Sequence changes in a minibinder against a bacterial peroxiredoxin

The target is a bacterial thioredoxin-dependent peroxiredoxin.

Target sequence: MSVEIGKPFPRFALPNQDGKTVKLEDFAGKWLVLYVYPKDDTPGCTIQGKSFTASKADFDDANIAVVGVSEDDVTSHKSFCDKFSFTIDLLADTRHELLKAAGVGQSEWKGTLYWDRTTFVIDPSGVLRRTYLKVKPDGHEQALLKDIAELKAQA

Starting binder: QSSAELEALMQRLIRAIREGRSEEEIMRLMIQLRDMEFIKEYFRRNRNIDREIVEKIFFQMYGFMDFEDFDFYFQ

Folding the sequences together gives this model.
Amino acid sequence: MSVEIGKPFPRFALPNQDGKTVKLEDFAGKWLVLYVYPKDDTPGCTIQGKSFTASKADFDDANIAVVGVSEDDVTSHKSFCDKFSFTIDLLADTRHELLKAAGVGQSEWKGTLYWDRTTFVIDPSGVLRRTYLKVKPDGHEQALLKDIAELKAQA
Amino acid sequence: QSSAELEALMQRLIRAIREGRSEEEIMRLMIQLRDMEFIKEYFRRNRNIDREIVEKIFFQMYGFMDFEDFDFYFQ
Repeated sequence: MSVEIGKPFPRFALPNQDGKTVKLEDFAGKWLVLYVYPKDDTPGCTIQGKSFTASKADFDDANIAVVGVSEDDVTSHKSFCDKFSFTIDLLADTRHELLKAAGVGQSEWKGTLYWDRTTFVIDPSGVLRRTYLKVKPDGHEQALLKDIAELKAQA
Repeated sequence: QSSAELEALMQRLIRAIREGRSEEEIMRLMIQLRDMEFIKEYFRRNRNIDREIVEKIFFQMYGFMDFEDFDFYFQ
């Protein structure tokens, strides 16, 4: 399965690190950055979470929600958020329902498949506007702020 | 961080991996280093580093192995 620019993003209902169900519909009226990362408690994923947390005020001021997702469970997400004081929601996609519906790629390392670092930008109507594949964590949050400002100016 | 500080961190990271130190310690060093362009440039300049170490650092920092010019680091 895959997603297409200009089409509705797949629906989801997944628990965050506190066990609260988060749905795509909760973000109606806001821009949504949904970032996929391979695994909790790894260097790249920690850099992303810290960067989005540090920039949360900038995203909030721009009416942009930021939400992470991985295949790790709620307990892992809670530990990860507590360890690094993240202020963003991390969604547990343990059954890979969202990851598969969004067509997220996988990469292999030492016999294990990992979901590729991928970011989706979804507009206030739930429509996919951009996809970033094979994301490099450093600087990604700033690129998103700039790119979404451009998308808003075109609307 | 100065270039000298980043060089020292990189050398500590490589040594920690070679010595088989804990994943937590290796992770802390990677987070401190975090400068992706420095990491790429360092490996471009230091082509004698074990392929397995370079792959570990790139995979844990980026999450993939097929980005542009990856094989350049081993020539």

All structures and outcomes here come from computational prediction, and none has been measured in the laboratory.

The mutant E24D/I31V/M65V is predicted to leave the stability of the complex essentially unchanged. In the binder's second helix, D24 forms a new salt bridge with target K83, and V31 touches target P43, I47 and K50 as well as T46, which the isoleucine already met. In the loop after the fourth helix, however, V65 gives up the methionine's packing against target W109. Gains and losses may cancel, and the starting binder remains the parent.

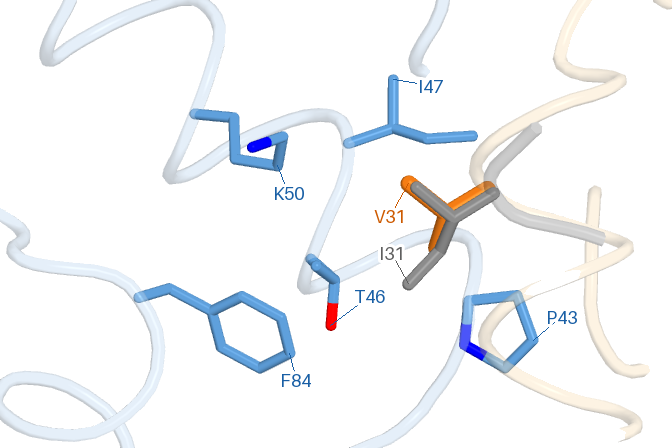
I31V beside target P43, T46, I47, K50 and F84, with the old side chain in gray, the new one in orange and target residues in blue. Only one of the repeated predictions is pictured each time, with dashes for its possible hydrogen bonds; only those that persist from model to model count as bonds in the text.

K40E/K56Y is predicted to stabilize the complex. K40, in the binder's third helix, has no lasting contact with the target, whereas E40 forms a salt bridge with target K136. Position 56, in the fourth helix, only grazes target W109 as either lysine or tyrosine. Placing a negative charge beside a target lysine is the likelier source of the gain, though the two changes are not tested apart. This mutant becomes the parent.

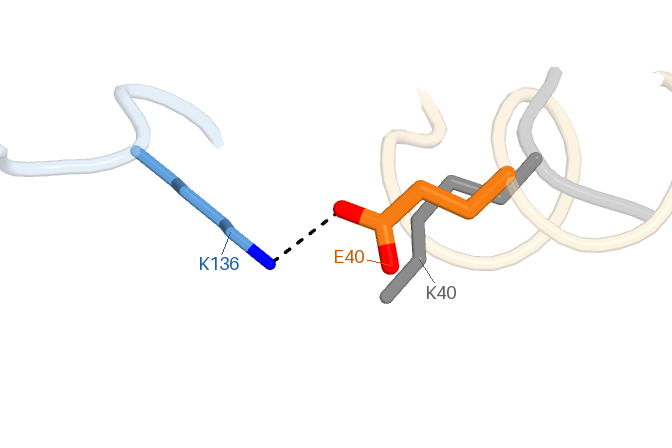
K40E with target K136.

The model predicts that I31H/E55D/F59N destabilizes the complex. H31 trades packing on target T46 and K50 for a hydrogen bond to D41 and contacts with T42, P43 and F84, while binder M27 loses its hold on target D41, T42 and T46. In the fourth helix, D55 hydrogen bonds to target W109, but N59 no longer reaches target Y114 as the phenylalanine does. The new hydrogen bonds apparently do not repay the disturbed nonpolar packing, and the parent is kept.

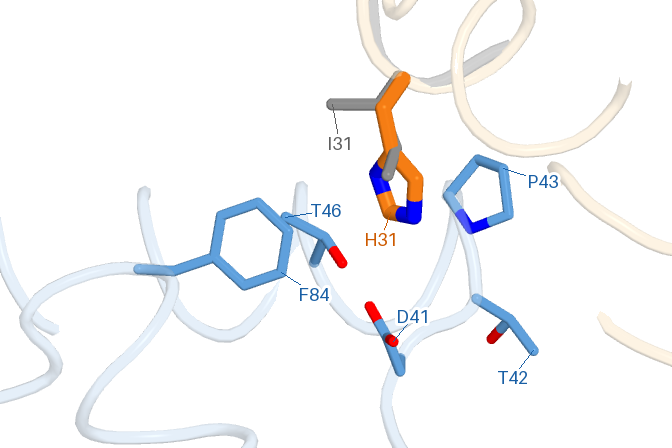
I31H with target D41, T42, P43, T46 and F84, the old binder superimposed on the new pose.

F59A/F64L is also predicted to destabilize the complex. A59 still touches target W109 but is too short to span both W109 and Y114. In the binder loop that follows, L64 loses the phenylalanine's contact with target K134. Aromatic rings offer broad surfaces to other rings and to the hydrocarbon stem of a lysine, so either loss could matter. Neither change is retained.

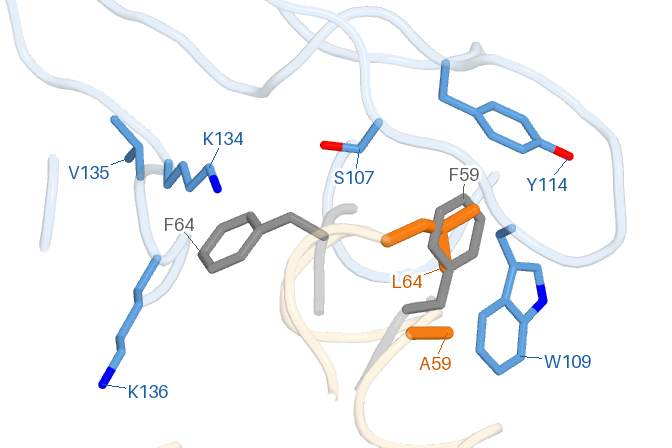
F64L and F59A near target S107, W109, Y114, K134, V135 and K136.

With I31Q/G63Q, the prediction is a less stable complex. Q63, just past the fourth helix, packs against target P38 and hydrogen bonds to target R117, both of which the glycine hardly reaches. Yet Q31 loses target K50, and binder M27 loses target D41, T46 and F84. As with histidine, a polar residue at 31 is accompanied by poorer packing of M27. Replacing glycine may also restrict the loop. The parent stands.

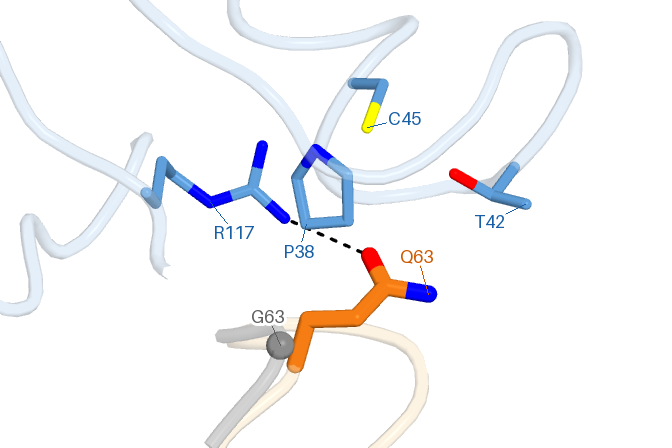
G63Q among target P38, T42, C45 and R117.

E55D/M61F/D66N is predicted to destabilize the complex. D55 stays against target W109, and F61, in the fourth helix, keeps the contact with target I47 while adding a backbone hydrogen bond to R117. In the loop, neutral N66 cannot make the aspartate's salt bridge with target K134. Binder F64 also shifts from K134 toward target S107 and Y114, and binder M36 leaves target P137 and D138. The lost charge pair is one plausible cause, and the mutant is dropped.

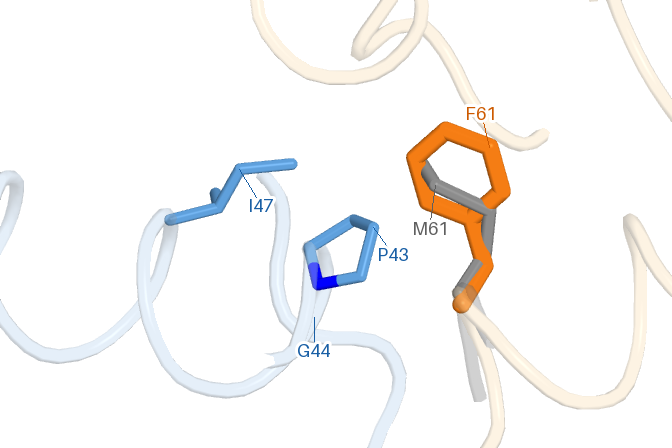
M61F beside target P43, G44 and I47.

For D35Q/E40W/F67W, destabilization is again predicted. Q35, in the loop after the second helix, removes a negative charge close to target D138, which ought to help, but W40 gives up the salt bridge with target K136. Loop residue W67 settles on target W109 as binder M65 loses that contact, so the large ring seems to replace an interaction more than add one. The parent carries on.

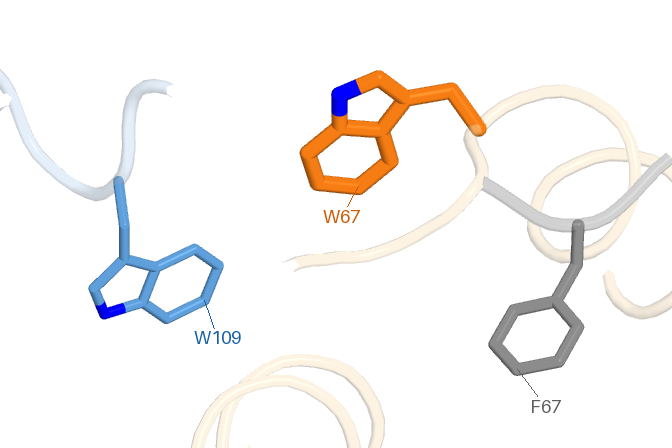
F67W with target W109, the old binder overlaid on the new pose.

Y62E/F64L is predicted to make the complex less stable. At the end of the fourth helix, E62 preserves both the tyrosine's backbone hydrogen bond to target R117 and its packing on target K136, but forms no salt bridge. L64 once more fails to hold target K134, and binder M36 loses target P137 and D138. The repeated loss at 64 suggests that leucine is a poor substitute for a ring there. Both changes are discarded.

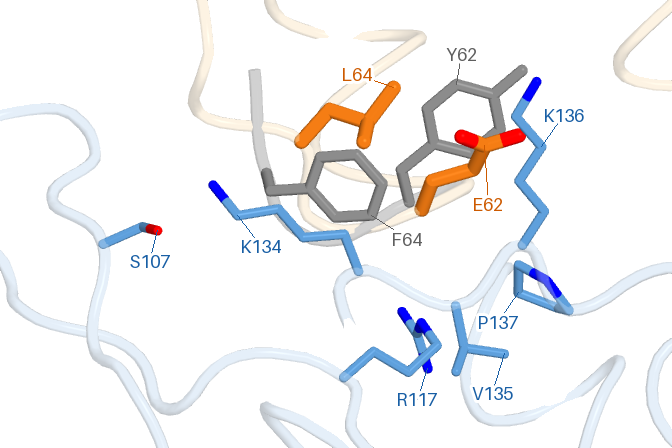
Y62E and F64L with target S107, R117, K134, V135, K136 and P137.

The combination D35Y/E55L/Y62D is predicted to destabilize the complex. Y35 removes the like charge near target D138 but scarcely contacts it, and L55 lies on target W109 as the glutamate does. D62 keeps the backbone hydrogen bond to target R117 while losing the packing on K136. Binder I31 and M36 lose contacts too, so the interface appears to shed packing with little in return. The parent is unchanged.

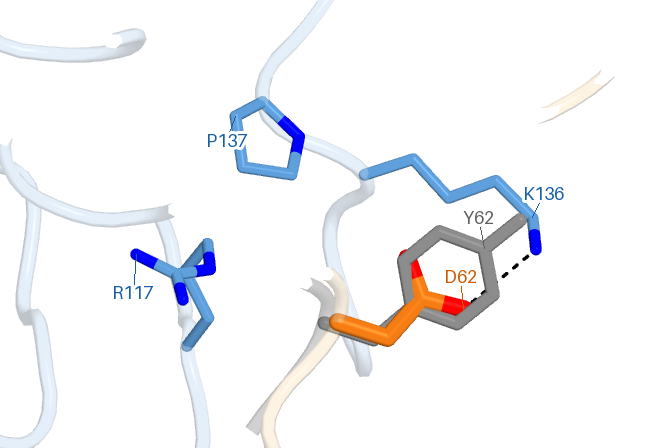
Y62D near target R117, K136 and P137.

M30K/E40D is predicted to destabilize the complex severely. In the parent, M30 in the second helix rests on target P43, and E40 pairs with target K136. The mutant cannot be placed on the target with confidence, so its contacts cannot be read. A charged lysine against a nonpolar proline could be costly, and the shorter aspartate might not reach K136, but both explanations are conjecture. The mutant is set aside.

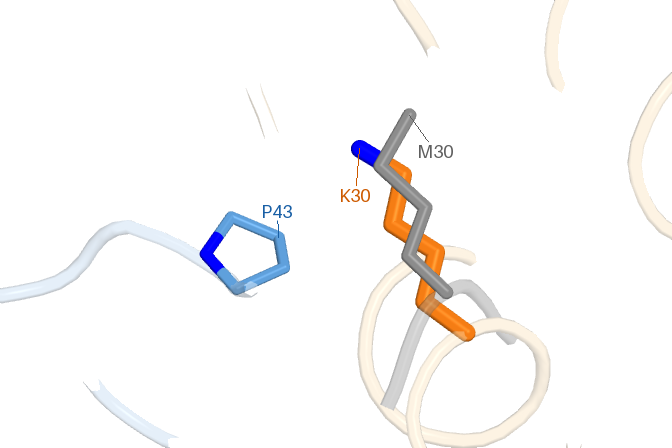
M30K with target P43.

E40L/F59Y/Y62F lowers the predicted stability of the complex. The two aromatic swaps preserve their contacts, Y59 with target W109 and Y114, and F62 with target R117 and K136. L40 packs against K136 but cannot pair with its charge, and binder M65 loses target W109. The result is consistent with position 40 needing a salt bridge and not just contact. The parent is retained.

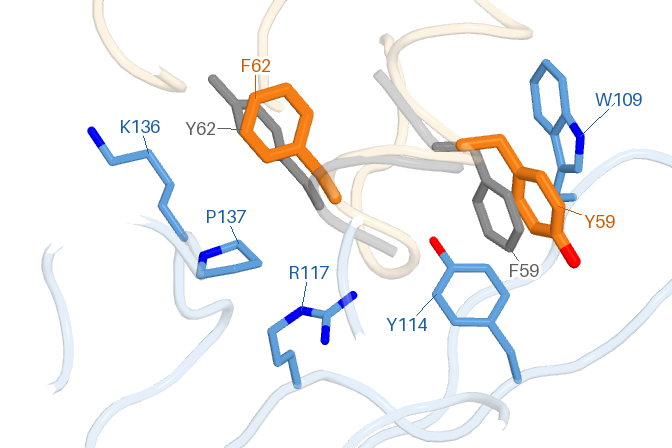
Y62F and F59Y with target W109, Y114, R117, K136 and P137.

E55H/M61I/F64Y is predicted to destabilize the complex. H55 and Y64 maintain the existing contacts with target W109 and K134, respectively. I61 gains a backbone hydrogen bond to target R117 but loses the methionine's packing on target I47, perhaps because a shorter, branched side chain cannot follow the same path. Binder M36 also loses target P137. None of these changes is carried forward.

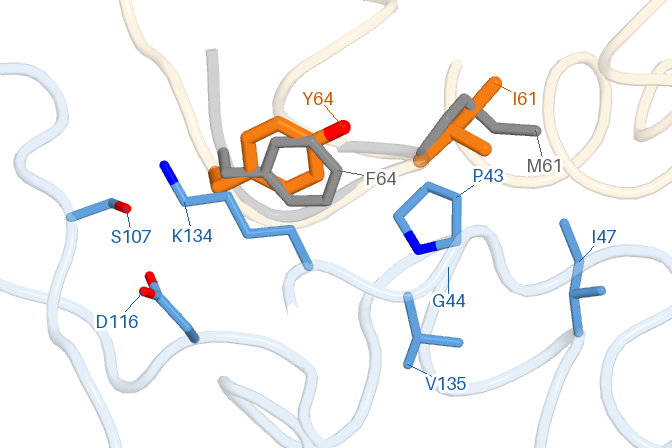
F64Y and M61I near target P43, G44, I47, S107, D116, K134 and V135.

A less stable complex is predicted for R34Q/Y62D. In the loop after the second helix, the parent's R34 packs on target I47, hydrogen bonds to S51 and forms a salt bridge with D138. Q34 keeps only the packing. D62 touches target K136 this time but loses the backbone hydrogen bond to R117, and binder I31 and M36 again lose contacts. Either change could be responsible, and the parent stays.

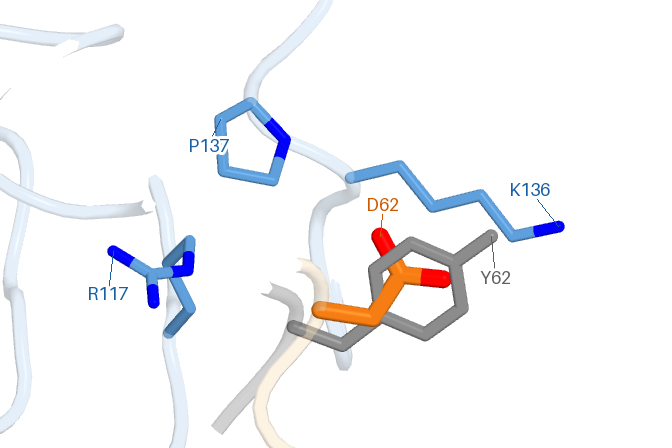
Y62D with target R117, K136 and P137.

D35S/Y62Q has no clear effect on the predicted stability of the complex. S35 removes the negative charge near target D138, and binder R34 now packs against that aspartate. Q62 retains the backbone hydrogen bond to target R117 but loses K136, while binder I31 and M36 give up some packing. Relief of charge repulsion may offset these losses. The mutant does not replace the parent.

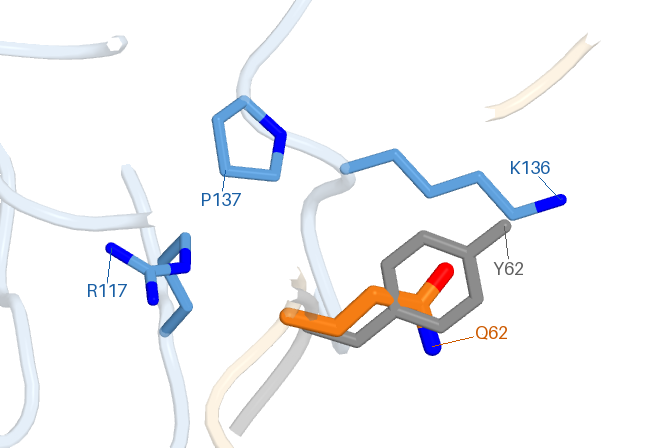
Y62Q beside target R117, K136 and P137.

R34K/Y56L/F72Q is predicted to stabilize the complex. K34 keeps the positive charge and the packing on target I47, but lacks the arginine's hydrogen bond to S51 and salt bridge with D138. L56 only brushes target W109, and position 72, near the binder's C terminus, has no lasting target contact before or after. These contacts do not explain the gain, though they show that the arginine's polar bonds can be spared. This mutant is the new parent.

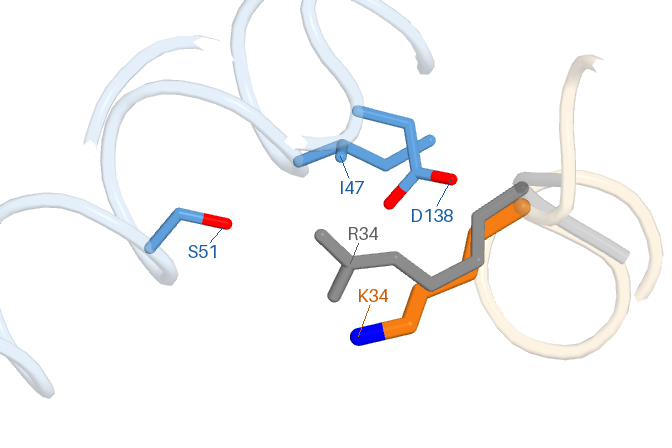
R34K with target I47, S51 and D138.

E40V/F59L/Y62E is predicted to destabilize the complex strongly. V40 loses the salt bridge with target K136, which E62 takes over while also making a backbone hydrogen bond to R117. L59 still touches target W109 and Y114, and binder E52 gains a salt bridge with target K110. The contacts account poorly for so large a drop. Leucine may cover the target's rings less well than phenylalanine, and a charge pair from 62 may be no substitute for one from 40. The parent is kept.

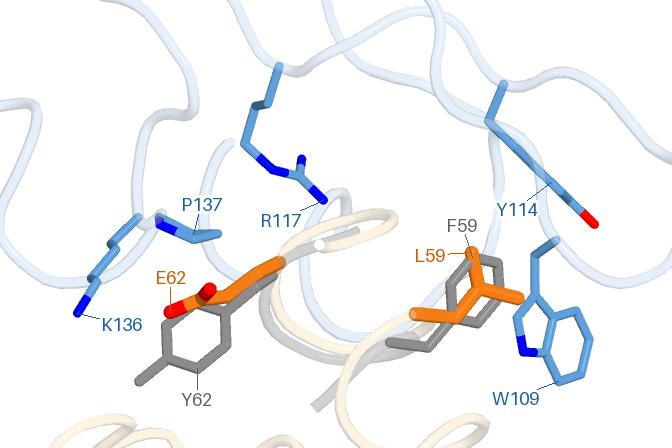
Y62E and F59L with target W109, Y114, R117, K136 and P137.

The pair D35S/Y62L is predicted to stabilize the complex. S35 again removes the like charge beside target D138, and binder K34 gains contact with that residue. L62 packs on target K136 and makes the backbone hydrogen bond to R117 that the current parent lacks. The earlier pairing of S35 with Q62 brings no gain, which suggests that leucine better suits the lysine's nonpolar stem, although the parents differ. Both changes are carried forward.

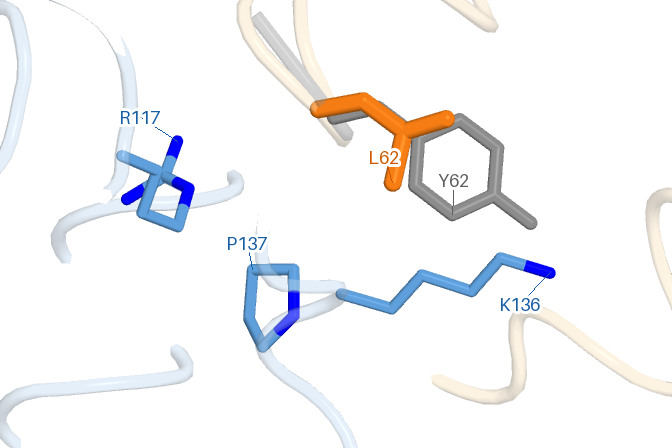
Y62L beside target R117, K136 and P137.

F64Y/F70L leaves the complex about as stable as before, according to the prediction. Y64 extends its packing from target K134 to R117 and V135, and hydrogen bonds to the backbone of K134 and V135. Position 70, in the binder's tail, has no steady contact as either residue. The added contacts bring no net benefit, possibly because burying a hydroxyl has its own cost. The parent remains in place.

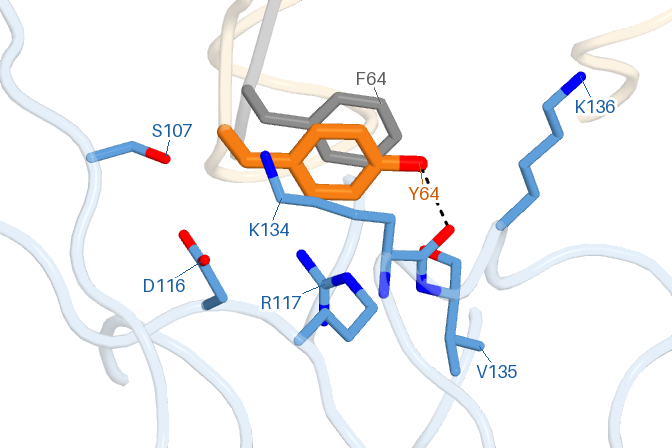
F64Y among target S107, D116, R117, K134, V135 and K136.

Q11E/F64Y/M65P is predicted to stabilize the complex. Position 11, in the first helix, makes no lasting target contact either way. Y64 packs on target K134 and hydrogen bonds to its backbone, while P65 keeps the contact with target W109 and adds S107. Binder I31 and K34 lose target I47. Since F64Y gives no gain in its other combinations, the proline may contribute by stiffening the loop in a suitable shape, but it is not tested alone. All three changes are kept.

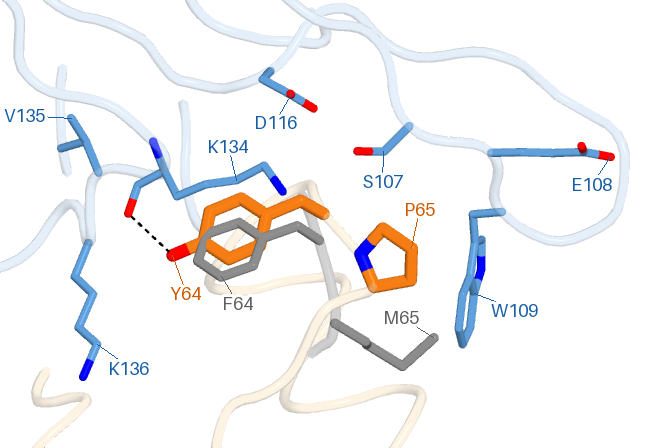
F64Y and M65P with target S107, E108, W109, D116, K134, V135 and K136.

This mutant is the best design overall. It carries Q11E/R34K/D35S/K40E/Y56L/Y62L/F64Y/M65P/F72Q and is predicted to form a far more stable complex than the starting binder, with a confidently modelled interface.

Final binder: QSSAELEALMERLIRAIREGRSEEEIMRLMIQLKSMEFIEEYFRRNRNIDREIVELIFFQMLGYPDFEDFDQYFQ

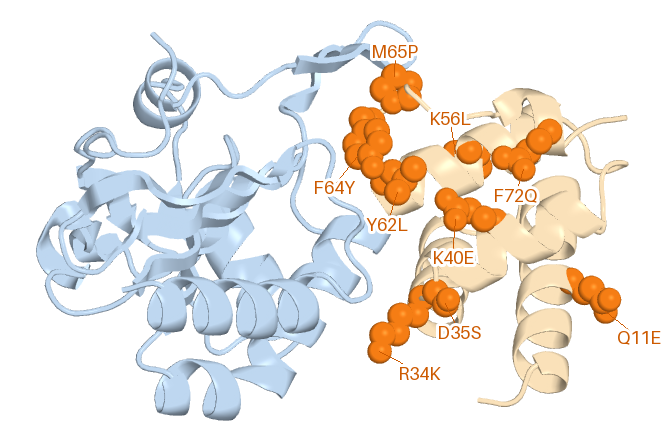
The whole final complex, with the target in pale blue, the binder in pale orange and side chains that differ from the start as orange spheres.

Against this target, the predictions favor nonpolar packing on two patches, supported by well-placed charges. On the first, binder M27, M30, I31 and M61 cover the surface around target P43, T46, I47 and F84, and Q60 makes a backbone hydrogen bond with target G44. On the second, a phenylalanine at binder 59 spans target W109 and Y114, with P65 and F67 also lying on W109. Acidic residues at binder 40 and 66 pair with target K136 and K134, while a leucine at 62 and an aromatic ring at 64 pack on those same lysines. Near target D138, the favored pair is a lysine at binder 34 and a small, neutral residue at 35.

The predictions argue against polar or charged residues at binder 30 and 31, loss of the ring at 59 or 64, an acid at 62, and removal of the salt bridges from 40 and 66. Because every mutant combines several changes, these preferences are inferences, and they are firmest where the same pattern recurs.